# Reshaping a minibinder against ferrous iron transport protein A

The starting design is a 70-residue minibinder that lays two helices and a strand against bacterial ferrous iron transport protein A. All structures and binding verdicts here are computed, and none has been checked by experiment.

Target sequence: MKLAELQRGDKAVVTSVDSSGETGMRLIDMGLVAGAHLKFLRKAPLGDPIEIQIRGFLLALRKEEAARISVEVTGHMGDGVPMGKRERKGRMKGRRHEGKA

Starting design: PSPKEVRIKREFFELYAKRLREKGHRIGLYVDPNIAILPTKVDSEEDFRRLERDTERIWDEVWAEVLARQ

Modelled complex:
Amino acid sequence: MKLAELQRGDKAVVTSVDSSGETGMRLIDMGLVAGAHLKFLRKAPLGDPIEIQIRGFLLALRKEEAARISVEVTGHMGDGVPMGKRERKGRMKGRRHEGKA
Amino acid sequence: PSPKEVRIKREFFELYAKRLREKGHRIGLYVDPNIAILPTKVDSEEDFRRLERDTERIWDEVWAEVLARQ
């Protein structure tokens, strides 16, 4: 599937990159290569840019760049947010919306 | 993409990077016609968590501000 088809919180691994042209080669230079792991963080109101986390960096990509990247979903960031944020409902501030699992 | 959309996204990235730098983050802004990249190198898990928290809030605030200017 394509990177742009992921949902917020998805974890994925890059399976291939369309390296055609200058744009494709720059994506590879930024570490978007087969086998790289990434997290889909958020998408702008206009539909792009898309912000991802890769190898401890934050990258913002336009939809044209994201369309060149094929991925496979490996999980979801639900486990990236400790359950302690909502382990006791009376303790938490009404179940933090951004922390929703 | 229309010239208007290109300008709006550029304004977003410039303001987003500025606001993150004001929070003490080391933000490298790399903008070219095809890719806008905000690489941030952090060496500790604590610094990364702080960056992640700040980006979550500031992303929405900056988008709201940029769109309101249009």

On the binder's strand, Ile37 meets target Met30 and Leu59. The first helix sets Phe13 against target Pro49 and Ala60, while the second brings Trp59 and Trp63 to the target's Ala44 loop. Each candidate mutates the working design, meaning the best one so far.

## Candidate 1

Is Lys41Val + Trp63Val favourable or unfavourable for binding?

Prediction: Strongly unfavourable. Binder Lys41 originally rests on target Phe57, and binder Trp63 covers target Ala44, Pro45, Leu46 and Pro49. Valine probably cannot span that loop, but the mutant has no reliable placement, and either change could be responsible.

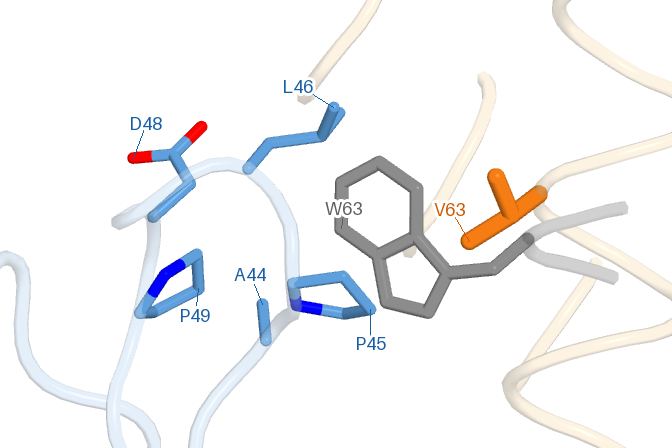
Trp63Val beside target Ala44, Pro45 and Pro49, with the old side chain gray, the new one orange and target residues blue. These views use one predicted model apiece and draw its polar contacts as dashes; the discussion ignores those that don't recur across predictions.

## Candidate 2

Is the Leu38Tyr + Trp59Tyr variant a weaker or stronger partner?

Prediction: Weaker, it appears. Binder Leu38 only grazes target Leu58, whereas binder Trp59 lies across target Arg42, Ala44, Pro49 and Glu51. That makes the lost tryptophan a suspect, though the new complex is too uncertain to inspect.

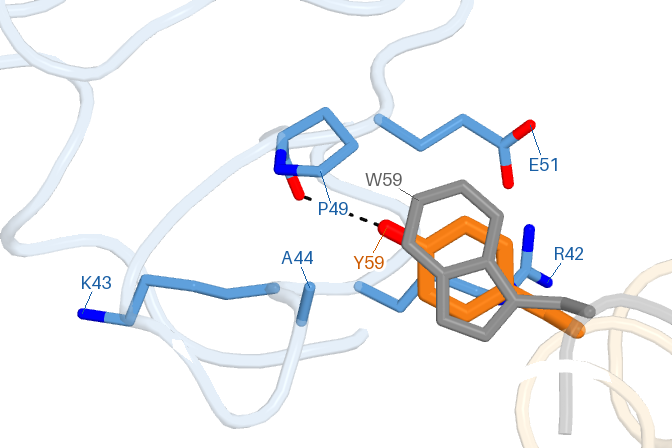
Trp59Tyr beside target Arg42, Ala44 and Glu51.

## Candidate 3

Should Lys9Glu + Phe13Tyr + Ala36Glu keep, gain or lose binding?

Prediction: Likely to lose binding. No dependable arrangement emerges. Binder Lys9 starts in a salt bridge with target Asp48, which glutamate might repel. The other mutations add polar groups near target Ala60, so the blame cannot be assigned.

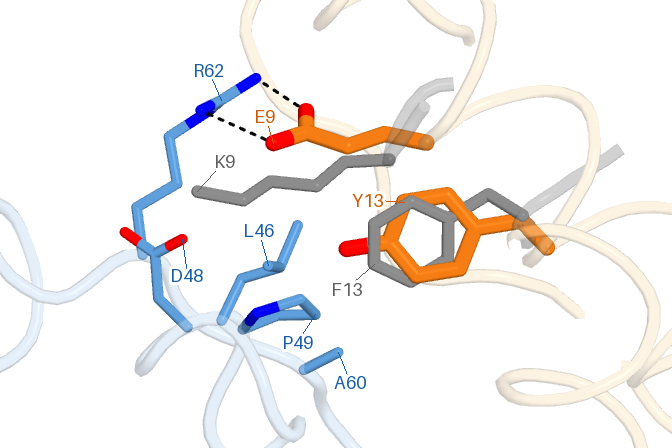
Lys9Glu and Phe13Tyr near target Asp48, Pro49 and Ala60.

## Candidate 4

Is binding worse or better with Leu38Lys + Glu52Phe + Glu56Gly?

Prediction: Neither; about unchanged. Binder Phe52 gains contact with target Arg8, Leu41, Arg42 and Met77, while positions 38 and 56 stay marginal. However, the binder shifts and its Tyr30 loses a hydrogen bond to target Arg26. Gains and losses may cancel, and the starting design stays.

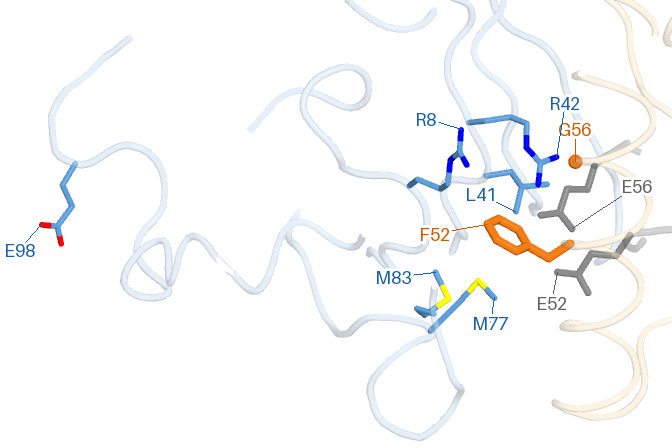
Glu52Phe and Glu56Gly near target Arg8, Leu41, Arg42 and Met77.

## Candidate 5

Is Ala36Arg + Thr40Tyr affinity-enhancing, affinity-reducing or neutral?

Prediction: Affinity-enhancing. Where alanine made little contact, binder Arg36 reaches target Met30 and forms a salt bridge with Glu65, despite the target's positive Arg26 nearby. Binder Tyr40, like the threonine before it, only skims target Gly56 and Phe57. The two effects are not separated, and both mutations enter the working design.

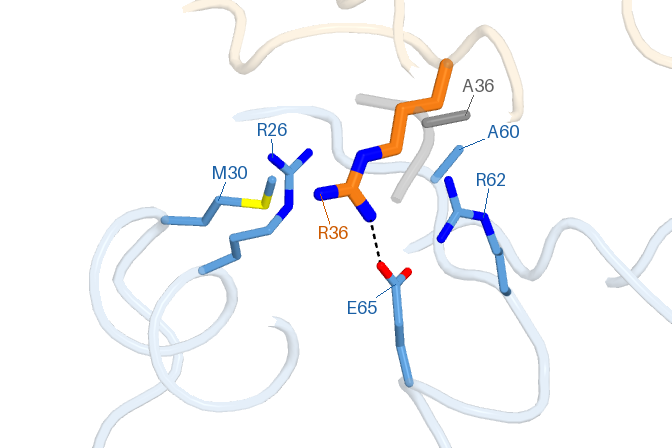
Ala36Arg among target Arg26, Met30 and Glu65.

## Candidate 6

Does Val6Glu + Lys9Phe + Arg36Ala favour or disfavour binding?

Prediction: It strongly favours binding. Binder Phe9 gives up lysine's salt bridge to target Asp48 and settles against target Pro49 and Arg62. Binder position 6 stays out of steady contact.

The binder also moves, and its restored Ala36 and nearby Asn34 form backbone hydrogen bonds with the backbones of target Ala60 and Arg62, respectively. This is how strands pair in a sheet, and it may be worth more than the lost salt bridges. All three mutations are carried forward.

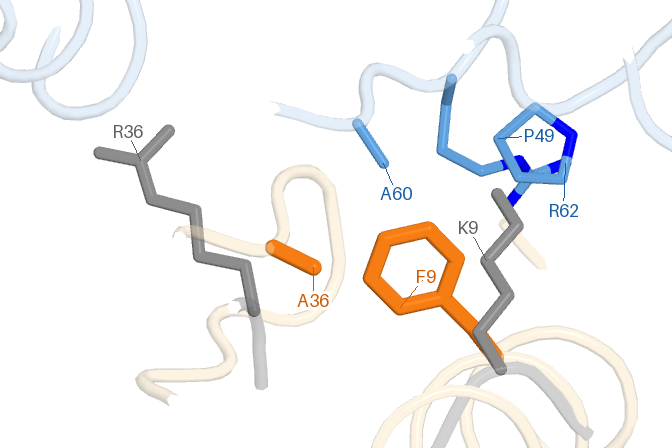
Arg36Ala and Lys9Phe near target Pro49, Ala60 and Arg62, with the old binder laid onto the new pose.

## Candidate 7

Does Ile27Val + Trp59Phe make a weaker or stronger partner?

Prediction: Apparently neither. Binder Phe59 still meets target Arg42, Lys43, Ala44 and Glu51 but lacks tryptophan's hydrogen bond to the Lys43 backbone, suggesting that bond is dispensable. Binder Val27 loses a faint contact with target Leu58. Neither mutation is kept.

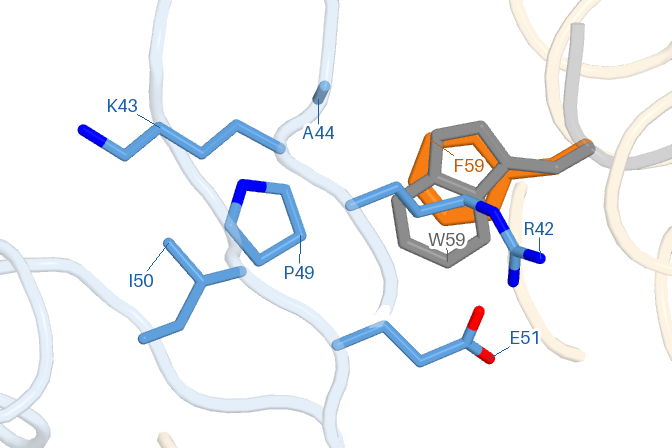
Trp59Phe beside target Arg42, Lys43, Ala44 and Glu51.

## Candidate 8

Is Asn34Gln + Ala36Pro expected to keep, gain or lose binding?

Prediction: Likely to lose a great deal. Both positions give up their backbone bonds, to target Arg62 and Ala60. The binder shifts, and its Leu38 also unpairs from target Leu58. Proline has no backbone amide hydrogen to donate, so it plausibly disrupts the pairing.

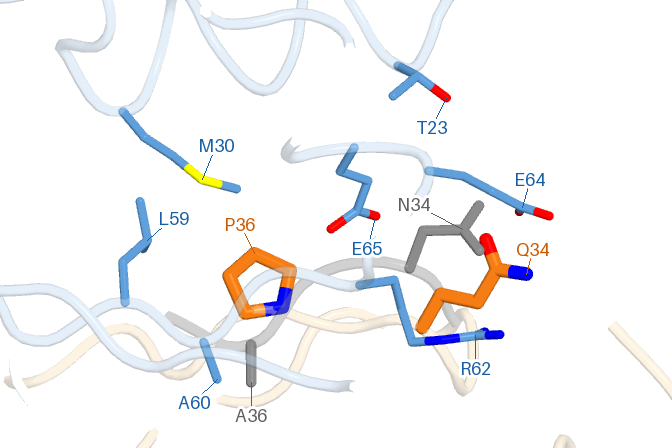
Asn34Gln and Ala36Pro near target Ala60, Arg62 and Glu65.

## Candidate 9

Does binding get worse or better with Ala36Met + Tyr40Phe?

Prediction: Neither; much the same. Binder Met36 keeps the backbone bond to target Ala60. In the working design, Tyr40 now lies against target Gln53, Gly56, Phe57 and Leu58. Phenylalanine preserves that fit without the hydrogen bonds to target Gln53 and Arg55, so the ring seems to matter more than the hydroxyl. The working design stands.

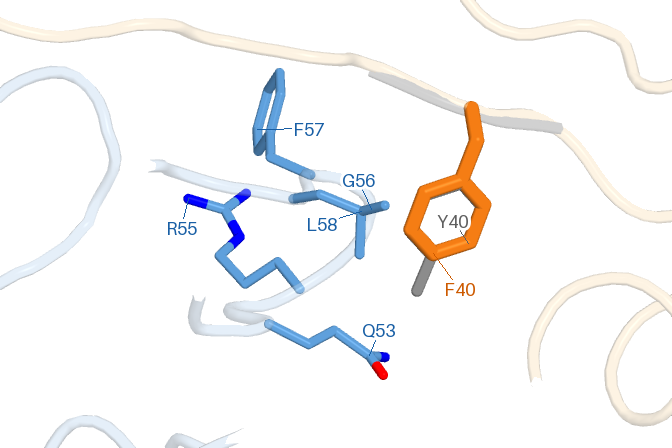
Tyr40Phe beside target Gln53, Gly56, Phe57 and Leu58.

## Candidate 10

Does Phe9Glu + Tyr40Ile enhance affinity, reduce it or leave it alone?

Prediction: It reduces affinity sharply. Binder Glu9 gains a salt bridge with target Arg62, while binder Ile40 keeps its backbone bond to target Gly56 but loses target Gln53 and Arg55. The new charge pair apparently cannot make up for removing the two rings.

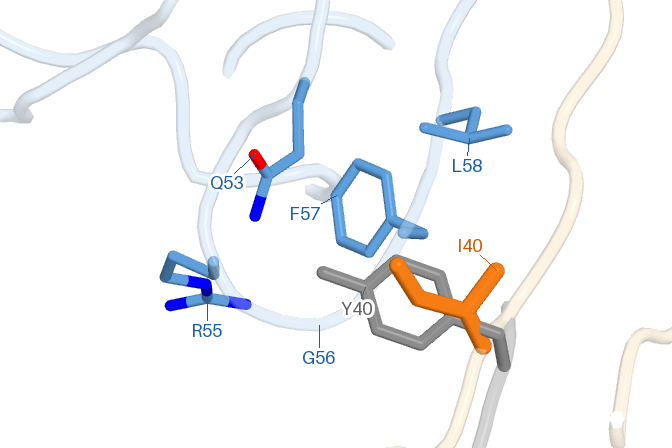
Tyr40Ile beside target Gln53, Arg55 and Gly56.

## Candidate 11

Is Pro1Glu + Phe48Asp favourable or unfavourable?

Prediction: Neither; it looks neutral. Binder position 1 trades contact with target Arg62 for a place near the like-charged Glu64, and binder position 48 lets go of target Gln53. Neither old contact seems essential, and the mutations are left behind.

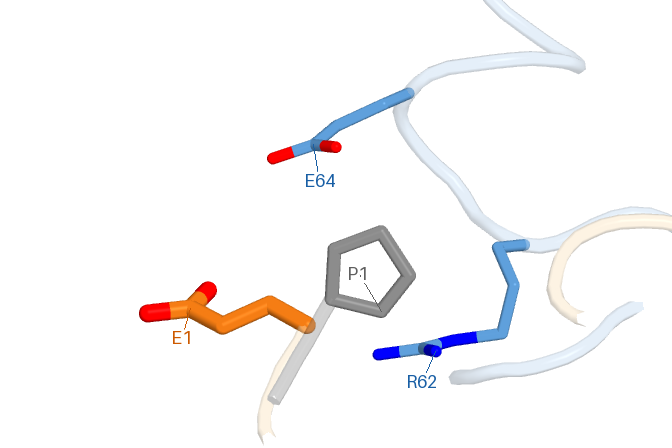
Pro1Glu near target Arg62 and Glu64.

## Candidate 12

Is the Ala36Leu + Tyr40Glu + Trp59Glu variant a weaker or stronger partner?

Prediction: Much weaker, it appears. The binder shifts, and although its Leu36 stays paired with target Ala60, its Glu40 hardly reaches target Gly56 and Phe57. Binder Glu59 forms a salt bridge with target Arg42 but sits near the target's negative Glu51. Glutamate looks a poor substitute for broad aromatic surfaces.

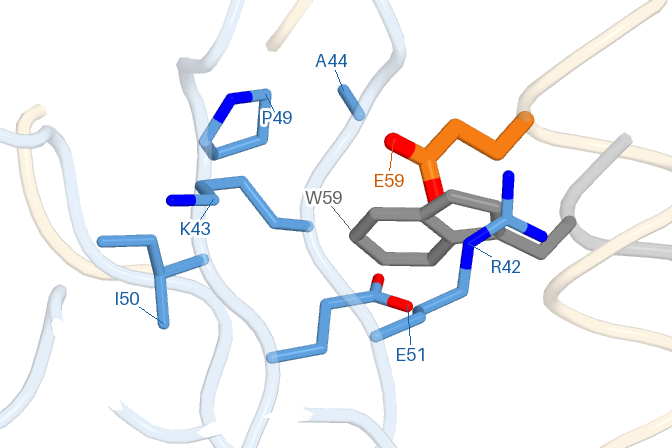
Trp59Glu near target Arg42 and Glu51.

## Candidate 13

Should Pro33Glu + Arg49Tyr keep, gain or lose binding?

Prediction: Likely to gain binding. Binder Glu33 makes a backbone hydrogen bond to target Arg62, which proline only brushed. Binder Glu5 gains one to the same arginine, and binder Asn34 bonds to target Thr23. Replacing proline may let the loop settle. Binder position 49 has no lasting contact before or after, so any contribution is unexplained. Both mutations join the working design.

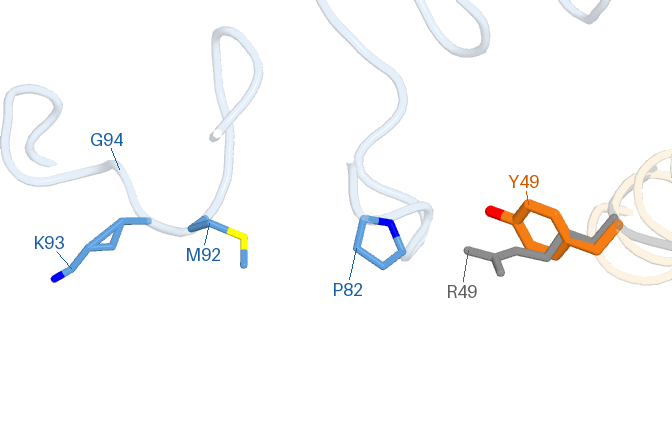
Arg49Tyr with target Pro82, Met92, Lys93 and Gly94.

## Candidate 14

Is binding worse or better with Phe13Lys + Trp59Phe?

Prediction: Much worse. Binder Lys13 abandons the nonpolar patch at target Pro49 and Ala60, while binder Phe59 keeps its neighbours but loses the hydrogen bond to target Lys43. Since Trp59Phe is tolerated in candidate 7, losing binder Phe13 is the likelier cause.

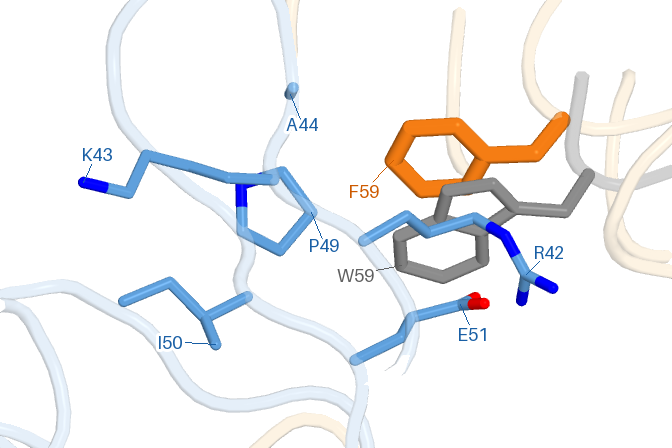
Trp59Phe among target Arg42, Lys43, Ala44 and Glu51.

## Candidate 15

Is Pro1Met + Ala36Phe + Trp59Tyr affinity-enhancing, affinity-reducing or neutral?

Prediction: Strongly affinity-reducing. Binder Met1 still meets target Arg62, and binder Phe36 still pairs with target Ala60. Binder Tyr59 moves its hydrogen bond from target Lys43 to Ala44, and binder Tyr30 loses target Arg26. These modest changes do not clearly explain so large a drop.

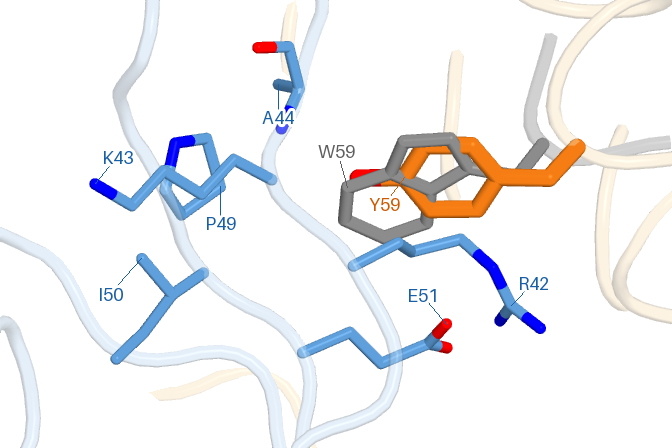
Trp59Tyr near target Arg42, Lys43 and Ala44.

## Candidate 16

Is Glu33Lys + Asn34Asp + Ile37Ala favourable or unfavourable for binding?

Prediction: Unfavourable. Binder Lys33 loses the bond to target Arg62, binder Asp34 puts a negative charge beside target Glu65, and binder Ala37 no longer reaches target Met30. Any of these could contribute.

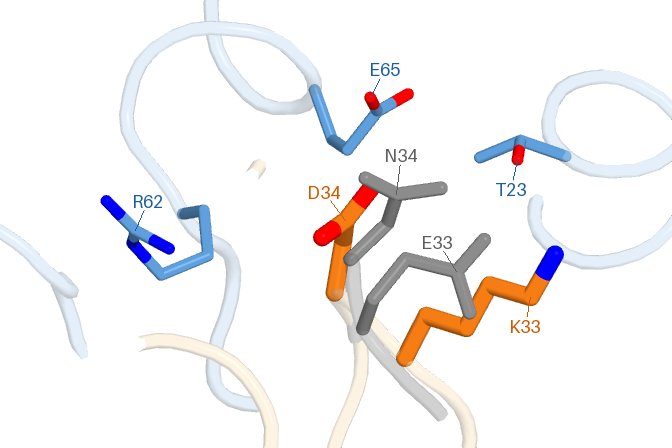
Asn34Asp and Glu33Lys near target Thr23, Arg62 and Glu65.

## Candidate 17

Is Ala36Pro + Phe48Ile expected to keep, gain or lose binding?

Prediction: Likely to lose heavily. Binder Pro36 forfeits the backbone bond to target Ala60, and binder Ile48 retains only a light touch on target Gln53. Position 48 tolerates aspartate in candidate 11, so suspicion again falls on proline.

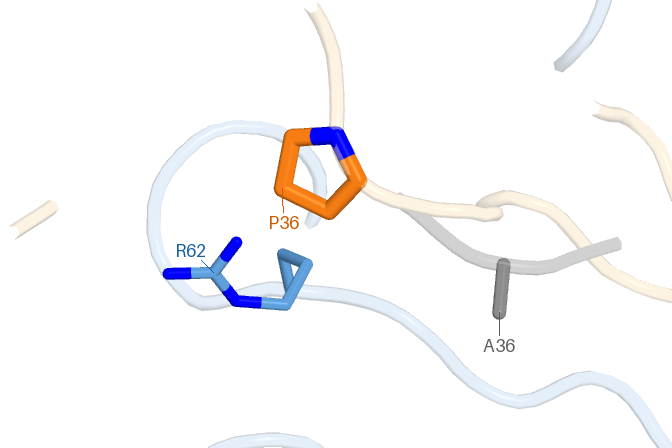
Ala36Pro near target Arg62, with the old binder laid onto the new pose.

## What this target wants

The best design is candidate 13, predicted to bind far better than the start, with a confidently modelled interface. It carries Val6Glu + Lys9Phe + Pro33Glu + Thr40Tyr + Arg49Tyr.

Final design: PSPKEERIFREFFELYAKRLREKGHRIGLYVDENIAILPYKVDSEEDFYRLERDTERIWDEVWAEVLARQ

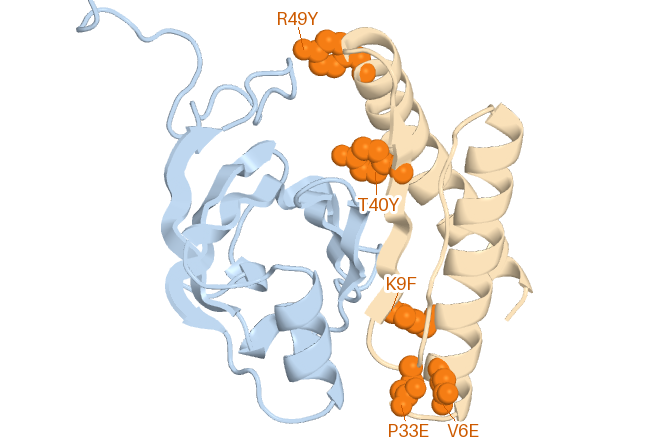
The final complex, with the target pale blue, the binder pale orange and side chains that differ from the start as orange spheres.

The predictions favour a binder that pairs backbone to backbone with the target, joining binder positions 34, 36, 38 and 40 to target Arg62, Ala60, Leu58 and Gly56. Alanine is enough at position 36, and methionine is tolerated. Alongside, the favoured design uses Glu33 near target Arg62, uncharged Asn34 beside target Glu65, and hydrophobic Ile37 against target Met30 and Phe57.

They also favour aromatic rings around that strand: binder Phe9 and Phe13 at target Pro49, tyrosine or phenylalanine at binder position 40 beside target Gln53, tryptophan or phenylalanine at binder position 59 over target Arg42 and Glu51, and binder Trp63 on the target's Pro45 loop.

The clearest things to avoid in the binder are proline at 36 and lysine at 13. Glutamate at 9, 40 or 59, isoleucine at 40, tyrosine at 59 and valine at 63 also appear only in candidates predicted to bind worse, although each comes with other mutations that may share the blame.